Designing a nanobody against the flagellar chaperone FliS

The problem at this site is that greasy and charged side chains share one mostly helical surface. Leucine, valine and isoleucine lie beside aspartate, glutamate, arginine and lysine, so a binder must cover the hydrophobic parts without burying a charge that has no partner. The target is the flagellar export chaperone FliS from Cellvibrionaceae, possibly just one domain of it, and the binder is a 125-residue nanobody. All structures and binding effects here come from computation, not experiment.

Target sequence: MSIAVTQAAVTMEDAGEELTPHQVIQLLLDGALERLDQAALQLRCGREQEAGKLMGKAIGIINGLRESLDFDRGGEMAVKLDTLYGYLIRRLSEAEVDTGEFVLAESCKMLGELKAGWDDMAA

Starting nanobody: EVQLLESGGGLVQPGGSLRLSCAASGRTSGEAAMGWFRQAPGKGREFVATIGWYRSTTYYGDSVKGRFTISRDNSKNTAYLQMNSLRAEDTAVYYCAAIVFPESGVVSGNINAYWGQGTQVTVSS

A model of the two together, with the target as the first chain:
Amino acid sequence: MSIAVTQAAVTMEDAGEELTPHQVIQLLLDGALERLDQAALQLRCGREQEAGKLMGKAIGIINGLRESLDFDRGGEMAVKLDTLYGYLIRRLSEAEVDTGEFVLAESCKMLGELKAGWDDMAA
Amino acid sequence: EVQLLESGGGLVQPGGSLRLSCAASGRTSGEAAMGWFRQAPGKGREFVATIGWYRSTTYYGDSVKGRFTISRDNSKNTAYLQMNSLRAEDTAVYYCAAIVFPESGVVSGNINAYWGQGTQVTVSS
Repeated sequence: MSIAVTQAAVTMEDAGEELTPHQVIQLLLDGALERLDQAALQLRCGREQEAGKLMGKAIGIINGLRESLDFDRGGEMAVKLDTLYGYLIRRLSEAEVDTGEFVLAESCKMLGELKAGWDDMAA
Repeated sequence: EVQLLESGGGLVQPGGSLRLSCAASGRTSGEAAMGWFRQAPGKGREFVATIGWYRSTTYYGDSVKGRFTISRDNSKNTAYLQMNSLRAEDTAVYYCAAIVFPESGVVSGNINAYWGQGTQVTVSS
């Protein structure tokens, strides 16, 4: 690996110290939604491989949100979010070409409602 | 890997305006959320603004809301920060960031980014 490529990659750092936990979750939810929206567009355009890659990236983000849940502090809400995230991961993972658009629309709606509620909460 | 090049910094009088640019290149740079952070002398890096990849959803730090506007041009893979009504407290090195999501989803404040080298903005009364 060349020194120039290594120097460019070495500028990657933890940005989370400059963000609040509320903002981190906002970015993750938005990132997942953007990938699901774009996956739906790619699927409508017949680009199934690109749609699948985007769905995979969204699943990764949603799994990260799920793994970060604090059941001690979150109580029943954490349990409900865990169930929601598990449902989304399962639906997206099992999606087929003929059901993919419906699964993506359902997932965007559910996750979008979650994000809207998250954005309305006090930081 | 992503490379970021900031430009547009400089010296400006209070009440003035500047427009910062951040050109991104390299693999996956077109899919990153883009942001601006700043660091004043003797202080930590402070969040300024981010803009999403596809939906172009924007978020702003409280100290800049209403004065700064982030935008992006995906055909040029470039993000912009329009800074209006500048104040002395806006003096800082401004860093462009390309936001990277963690693969395993650690959400305890650990979002990684590729960072530019920074561009100086000085607001002098």

Numbering is sequential along each chain and follows no antibody scheme. Every mutation is in the nanobody, and each variant is built on and compared with the reference, the best design so far.

1. This variant has leucine in place of both Thr57 (CDR2) and Gly109 (CDR3). The threonine hydrogen-bonds to the target's Asp30, while the glycine has no steady contact. The computed verdict is strongly detrimental. No reliable pose emerges, so neither the lost hydroxyl nor the added bulk can be singled out.

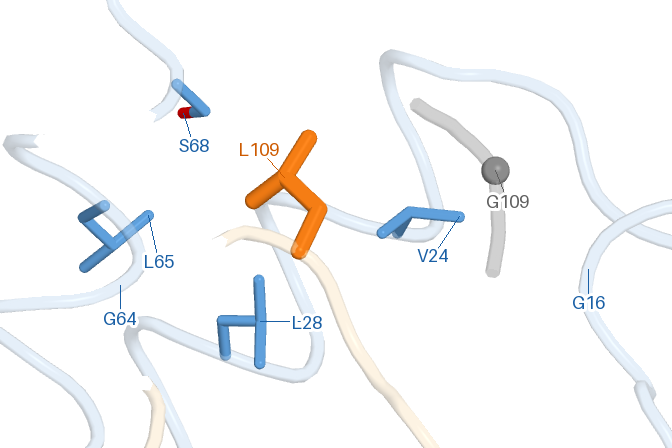
Leucine in place of Gly109, laid onto the earlier pose near the target's Val24, Leu28 and Leu65, with the old side chain gray, the new one orange and target residues blue. The close-ups each come from a single predicted structure, whose polar contacts are dashed; the text goes by what most predictions agree on, which may be fewer bonds.

2. Alanine goes in place of Val107, a CDR3 residue with no lasting target contact. In silico, affinity declines sharply relative to the reference. The model cannot settle on a pose, and contacts do not explain why; perhaps the valine supports the loop's shape.

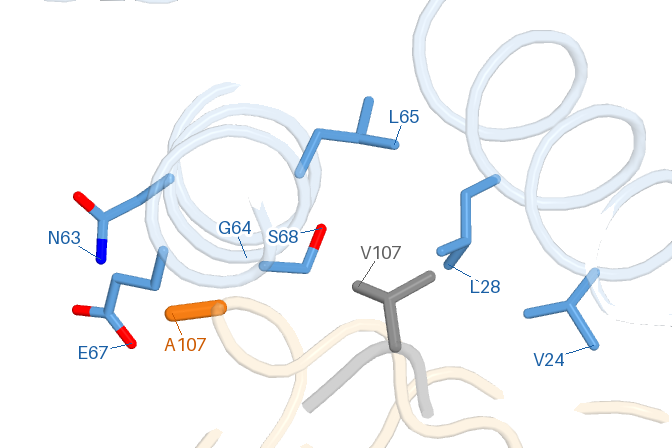
Alanine in place of Val107, laid onto the earlier pose near the target's Leu28, Gly64 and Leu65.

3. Here lysine is in place of Ala113, whose backbone in CDR3 hydrogen-bonds to that of the target's Glu13. When this is modeled, the complex is destabilized. The pose shifts and the lysine only grazes the target's Leu19, forming no salt bridge. The binder's Tyr54 and Arg55 also lose backbone hydrogen bonds to the target's Glu34, so the cost may be spread across the interface.

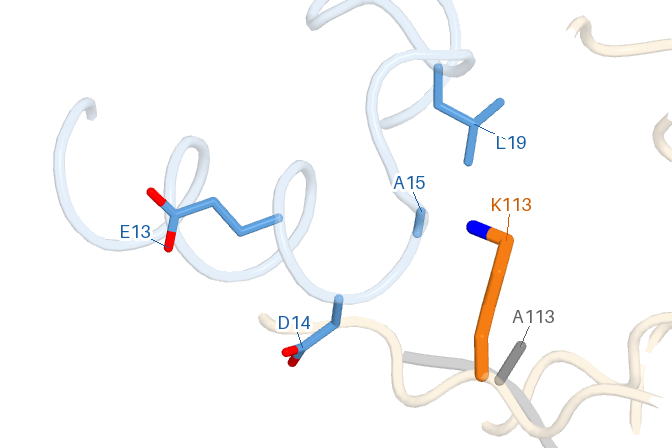
Lysine in place of Ala113, with the target's Glu13, Asp14, Ala15 and Leu19.

4. Isoleucine in place of Phe101 comes with aspartate in place of Asn112, both in CDR3. The ring lies against the target's Leu27, Leu28, Gly31, Arg35 and Ile61; the asparagine contacts its Met12 and Glu13 and hydrogen-bonds to the Asp14 backbone. Predicted engagement fades. Isoleucine reaches only the target's Leu28 and Ile61, and the new aspartate sits near its like-charged Asp14. Lost coverage and repulsion are both plausible causes.

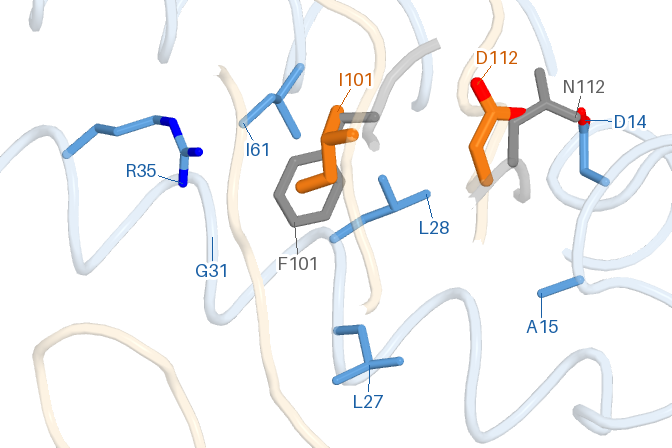
Isoleucine in place of Phe101 and aspartate in place of Asn112, with the target's Asp14, Leu27, Leu28 and Ile61.

5. This variant puts valine in place of Phe101, which covers that same hydrophobic patch, and isoleucine in place of Val107, which has no steady contact. The prediction is strongly unfavorable, with no dependable pose. Shrinking the ring may leave the patch uncovered, but position 107 has already proved sensitive on its own.

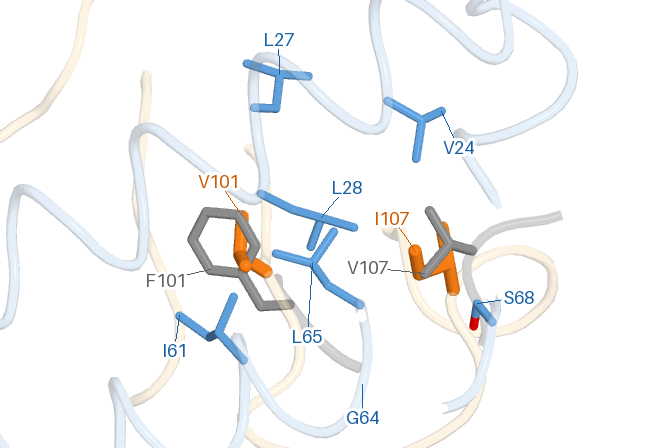
Valine in place of Phe101 and isoleucine in place of Val107, with the target's Leu27, Leu28, Ile61 and Leu65.

6. Alanine goes in place of Trp53 (CDR2) and tyrosine in place of Ala113. The tryptophan rests on the target's Glu34, Arg35, Gln38 and Leu54, with a backbone hydrogen bond to Glu34; Ala113 bonds to the target's Glu13 backbone. Computed affinity improves, and this becomes the reference. In a shifted pose, Ala53 keeps the backbone bond and Tyr113 lies against the target's Glu18 and Leu19. The indole appears dispensable here and the new ring may supply useful surface, though their effects cannot be separated.

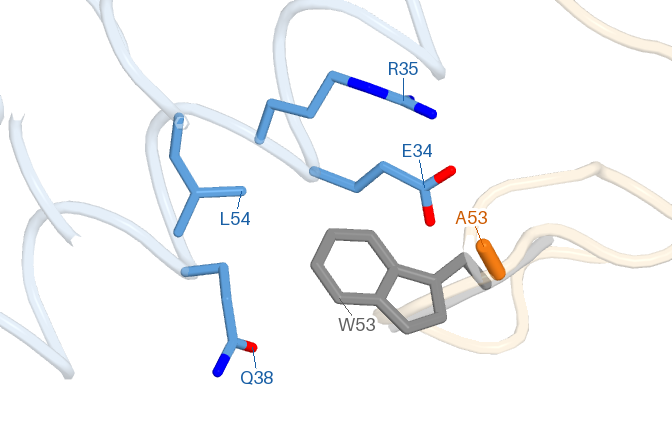
Alanine in place of Trp53, with the target's Glu34, Arg35, Gln38 and Leu54.

7. Next come serine in place of Ala53, backbone-bonded to the target's Glu34, and phenylalanine in place of Tyr113, which contacts the target's Glu18 and Leu19. The modeled complex is greatly destabilized. Serine keeps the bond, but phenylalanine retains only Leu19, and the binder's Ile111 leaves the target's Val24. The tyrosine hydroxyl may suit this partly polar spot, although the serine could share the blame.

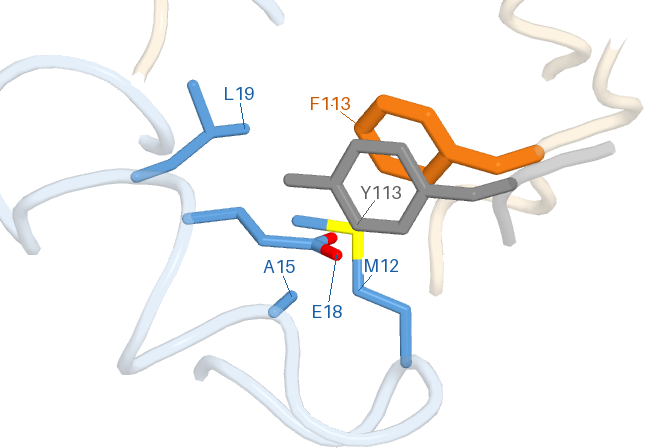
Phenylalanine in place of Tyr113, with the target's Met12, Ala15, Glu18 and Leu19.

8. This one has glycine in place of Tyr54 (CDR2) and glutamate in place of Val100 (CDR3). The tyrosine covers the target's Glu34, Arg35 and Gln38 and bonds to Glu34 through its backbone; the valine has no consistent contact. Engagement likely fades drastically, and the model finds no trustworthy pose. Either a floppier CDR2 without its ring or a charge disturbing CDR3 could be responsible.

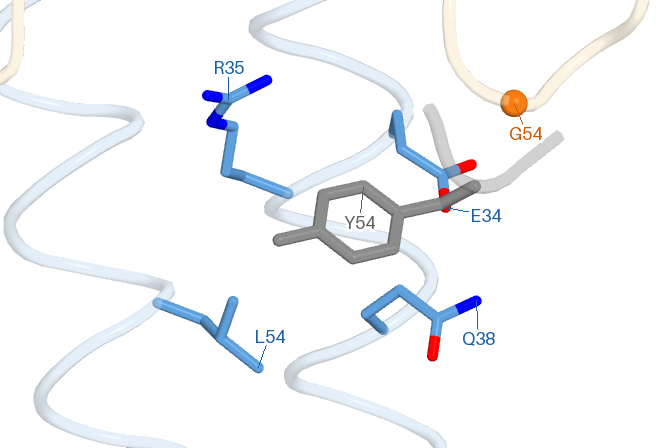
Glycine in place of Tyr54, with the target's Glu34, Arg35 and Gln38.

9. Serine goes in place of Gly109, which now brushes the target's Leu28 and Gly64. The computed verdict is inconsequential, and the reference stays. Serine merely skims Gly64, suggesting that a small polar group fits but finds little to do.

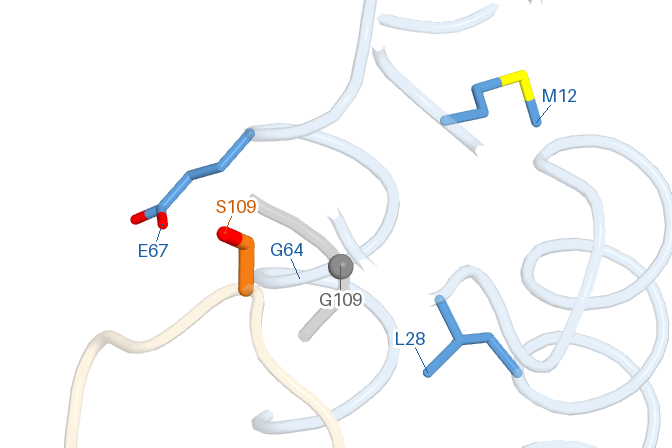
Serine in place of Gly109, with the target's Leu28, Gly64 and Glu67.

10. In CDR2, phenylalanine in place of Tyr54 accompanies isoleucine in place of Ser56. The tyrosine has its backbone bond and ring contacts around the target's Glu34, which the serine only brushes. In silico, affinity declines. Phenylalanine still meets the target's Glu34 and Gln38 but loses Arg35 and the backbone bond, while isoleucine finds no stable partner. Two greasier side chains may suit this polar stretch poorly.

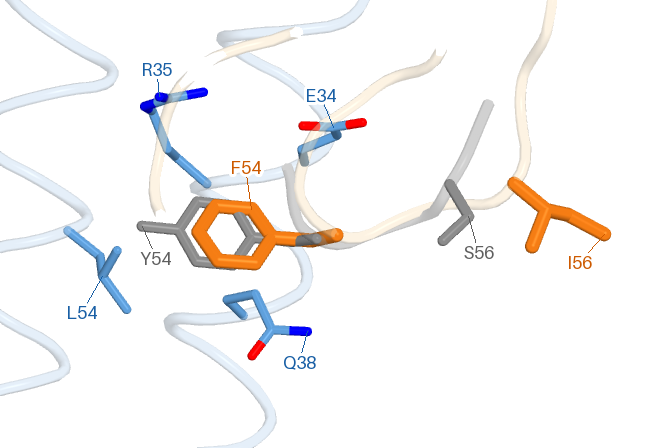
Phenylalanine in place of Tyr54 and isoleucine in place of Ser56, with the target's Glu34, Arg35 and Gln38.

11. Aspartate goes in place of Ala53, backbone-bonded to the target's Glu34, and phenylalanine in place of Tyr59. This CDR2 tyrosine lies on the target's Gln26 and Leu27 and hydrogen-bonds to its Lys115. In the model, the complex is heavily destabilized. Aspartate keeps the backbone bond and forms a salt bridge with the target's Arg35, but sits close to acidic Glu34. Phenylalanine contacts only the target's Asp30. Repulsion, the missing hydroxyl or both presumably outweigh the bridge.

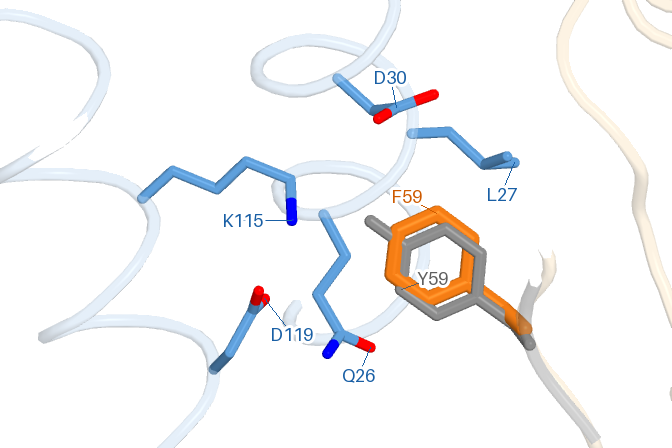
Phenylalanine in place of Tyr59, with the target's Gln26, Leu27, Asp30 and Lys115.

12. This variant has asparagine in place of Tyr54, which sits over the target's Glu34, Arg35 and Gln38, and arginine in place of Ile111, a CDR3 residue touching the target's Val24. Engagement is expected to fade severely, and no credible pose is found. Losing the ring could do this, as could pushing a charge toward a hydrophobic surface.

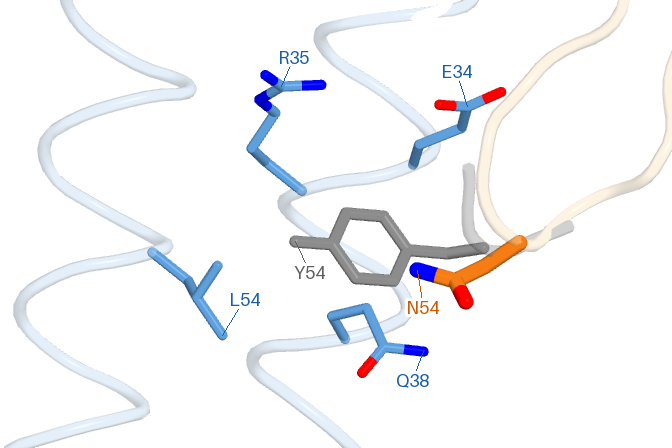
Asparagine in place of Tyr54, with the target's Glu34, Arg35 and Gln38.

13. Asparagine goes in place of Pro102, a CDR3 residue without steady target contact. The computed verdict is beneficial, making this the reference. The asparagine only grazes the target's Gly60, while the binder's Tyr59 gains contact and a hydrogen bond with the target's Asp119. Local contacts explain little; removing proline's backbone constraint may let the loop settle better.

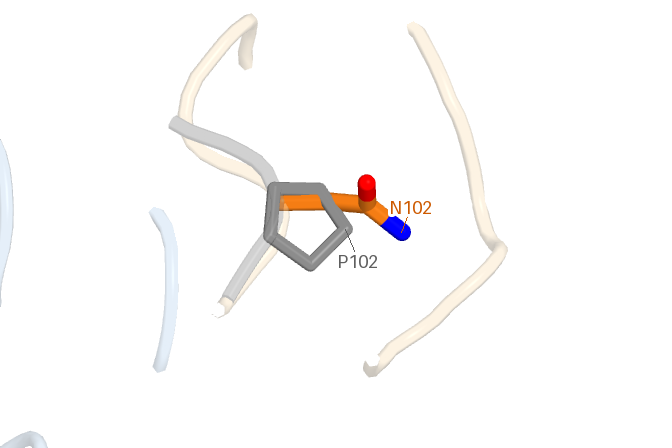
Asparagine in place of Pro102, with no target residue close enough to draw.

14. Glutamine goes in place of Thr50, a CDR2 residue in faint contact with the target's Leu27. Predicted affinity falls far below the reference. Glutamine makes the same faint contact, but the pose moves: the binder's Phe37 and Arg45 leave the target's Glu18, and its Tyr54 loses the backbone bond to the target's Glu34. The longer side chain may not fit the earlier arrangement.

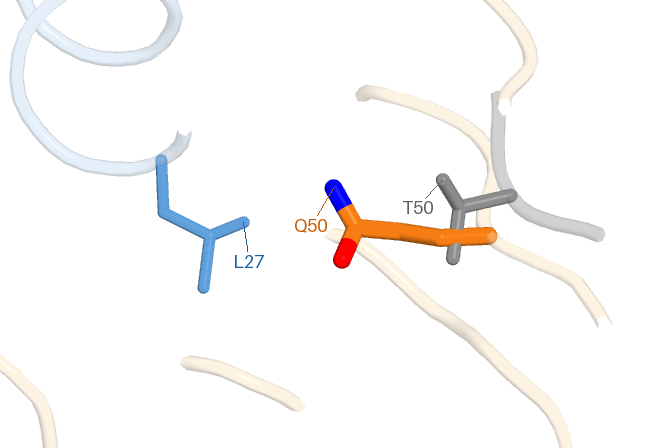
Glutamine in place of Thr50, with the target's Leu27.

15. Threonine in place of Gly52 (CDR2) comes with leucine in place of Asn110 (CDR3). The glycine brushes the target's Asp30 and Glu34, and the asparagine contacts its Leu28. The modeled complex is stabilized, and both mutations enter the reference. Threonine meets Asp30 and hydrogen-bonds to Glu34, while leucine nestles among the target's Val10, Asp14, Val24, Leu28, Gly64 and Ser68. The binder's Glu103 gains a salt bridge to the target's Arg35, and its Tyr59 replaces Thr57 in bonding to Asp30. A hydroxyl beside acids and a leucine in a largely hydrophobic hollow both make sense, but neither is tested alone.

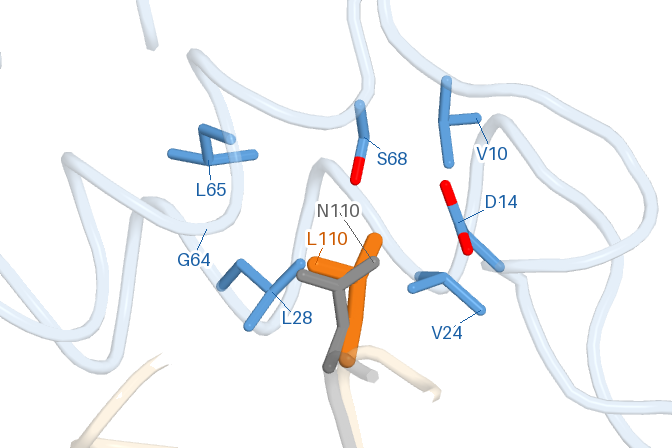
Leucine in place of Asn110, with the target's Val10, Val24, Leu28, Gly64 and Ser68.

16. Asparagine goes in place of Gly109, now lightly touching the target's Asp14. Engagement likely remains steady, so the reference is kept. The asparagine has no lasting contact. The binder's Val107 gains the target's Leu28, Leu65 and Ser68, while its Glu103 loses the salt bridge, changes that may cancel out.

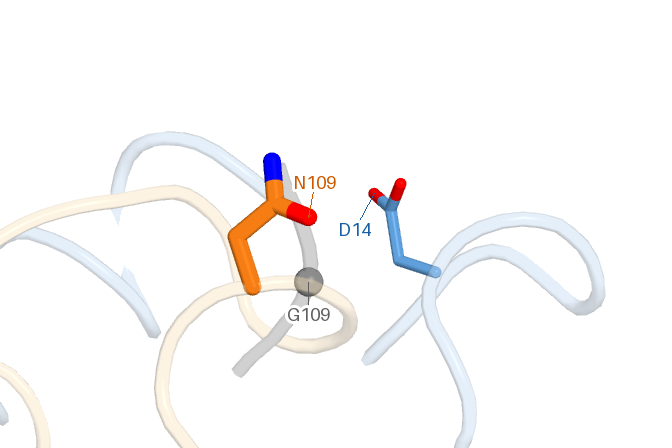
Asparagine in place of Gly109, with the target's Asp14.

17. Aspartate goes in place of Ser108, a CDR3 residue with no stable target contact. The predicted effect is negligible, and the mutation is not retained. Aspartate finds no partner either, although the binder's Leu110 loses the target's Val24. The charge probably faces solvent.

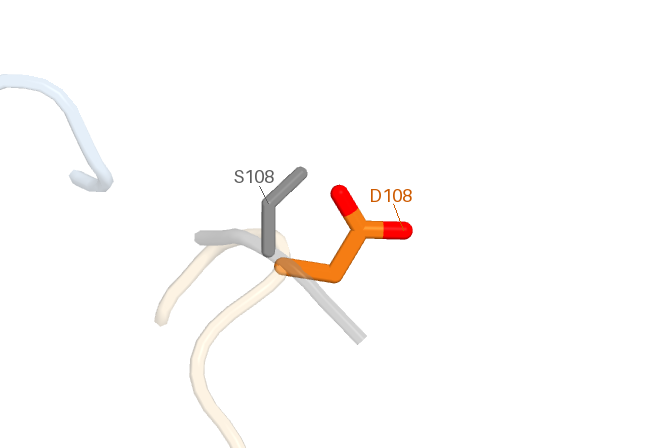
Aspartate in place of Ser108, with no target residue close enough to draw.

18. This variant has histidine in place of Tyr59 and valine in place of Ile99 (CDR3). The tyrosine contacts the target's Gln26, Leu27 and Asp30 and hydrogen-bonds to its Asp30 and Lys115; the isoleucine rests on Leu27. In silico, affinity declines. Histidine makes only glancing contacts, without those bonds, and valine hardly reaches Leu27. Both replacements may simply be too short.

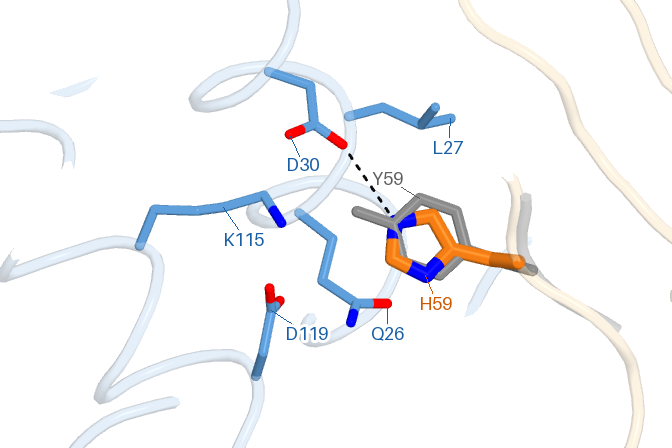
Histidine in place of Tyr59, with the target's Gln26, Leu27, Asp30 and Lys115.

The best design overall is variant 15, carrying Thr52, Ala53, Asn102, Leu110 and Tyr113. It is predicted to bind far better than the start, and its modeled interface is confident.

Final nanobody: EVQLLESGGGLVQPGGSLRLSCAASGRTSGEAAMGWFRQAPGKGREFVATITAYRSTTYYGDSVKGRFTISRDNSKNTAYLQMNSLRAEDTAVYYCAAIVFNESGVVSGLINYYWGQGTQVTVSS

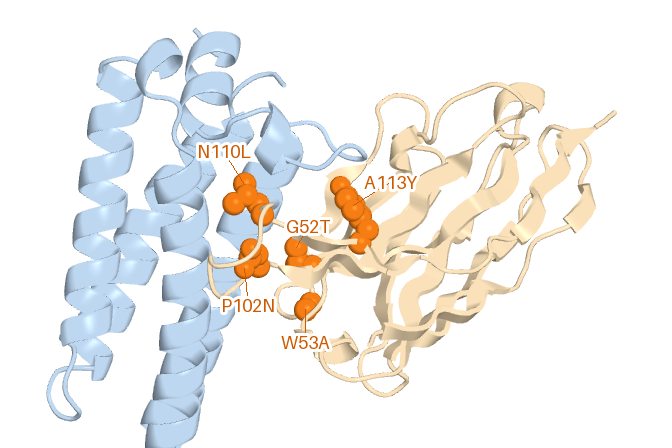
The final complex, with the target pale blue, the binder pale orange and side chains that differ from the start as orange spheres.

The predictions favor hydrophobic CDR3 side chains over the target's Val24, Leu27, Leu28 and Ile61, with the binder's Phe101 and Leu110 at the center and Ile99 and Ile111 alongside. Its Tyr113 and framework residues Phe37, Arg45, Phe47 and Trp115 cover the target's Glu18 and Leu19.

Along the charged stretch, they favor polar partners. The binder's Thr52 and the backbone of its residues 53 to 55 bond to the target's Glu34, with alanine sufficient at 53 and tyrosine preferred at 54. Its Tyr59 reaches the target's Asp30 and Lys115. The binder's Arg55, Glu31 and Glu103 pair with the target's Asp37, Lys57 and Arg35, respectively.

The modeled results argue against acids beside the target's Asp14 or Glu34, shrinking the binder's Phe101, and stripping its interface tyrosines of their hydroxyls, though all of that evidence comes from paired mutations. Single mutations in the binder favor asparagine over proline at 102, disfavor glutamine at 50, alanine at 107 and lysine at 113, and tolerate small polar residues at 108 and 109.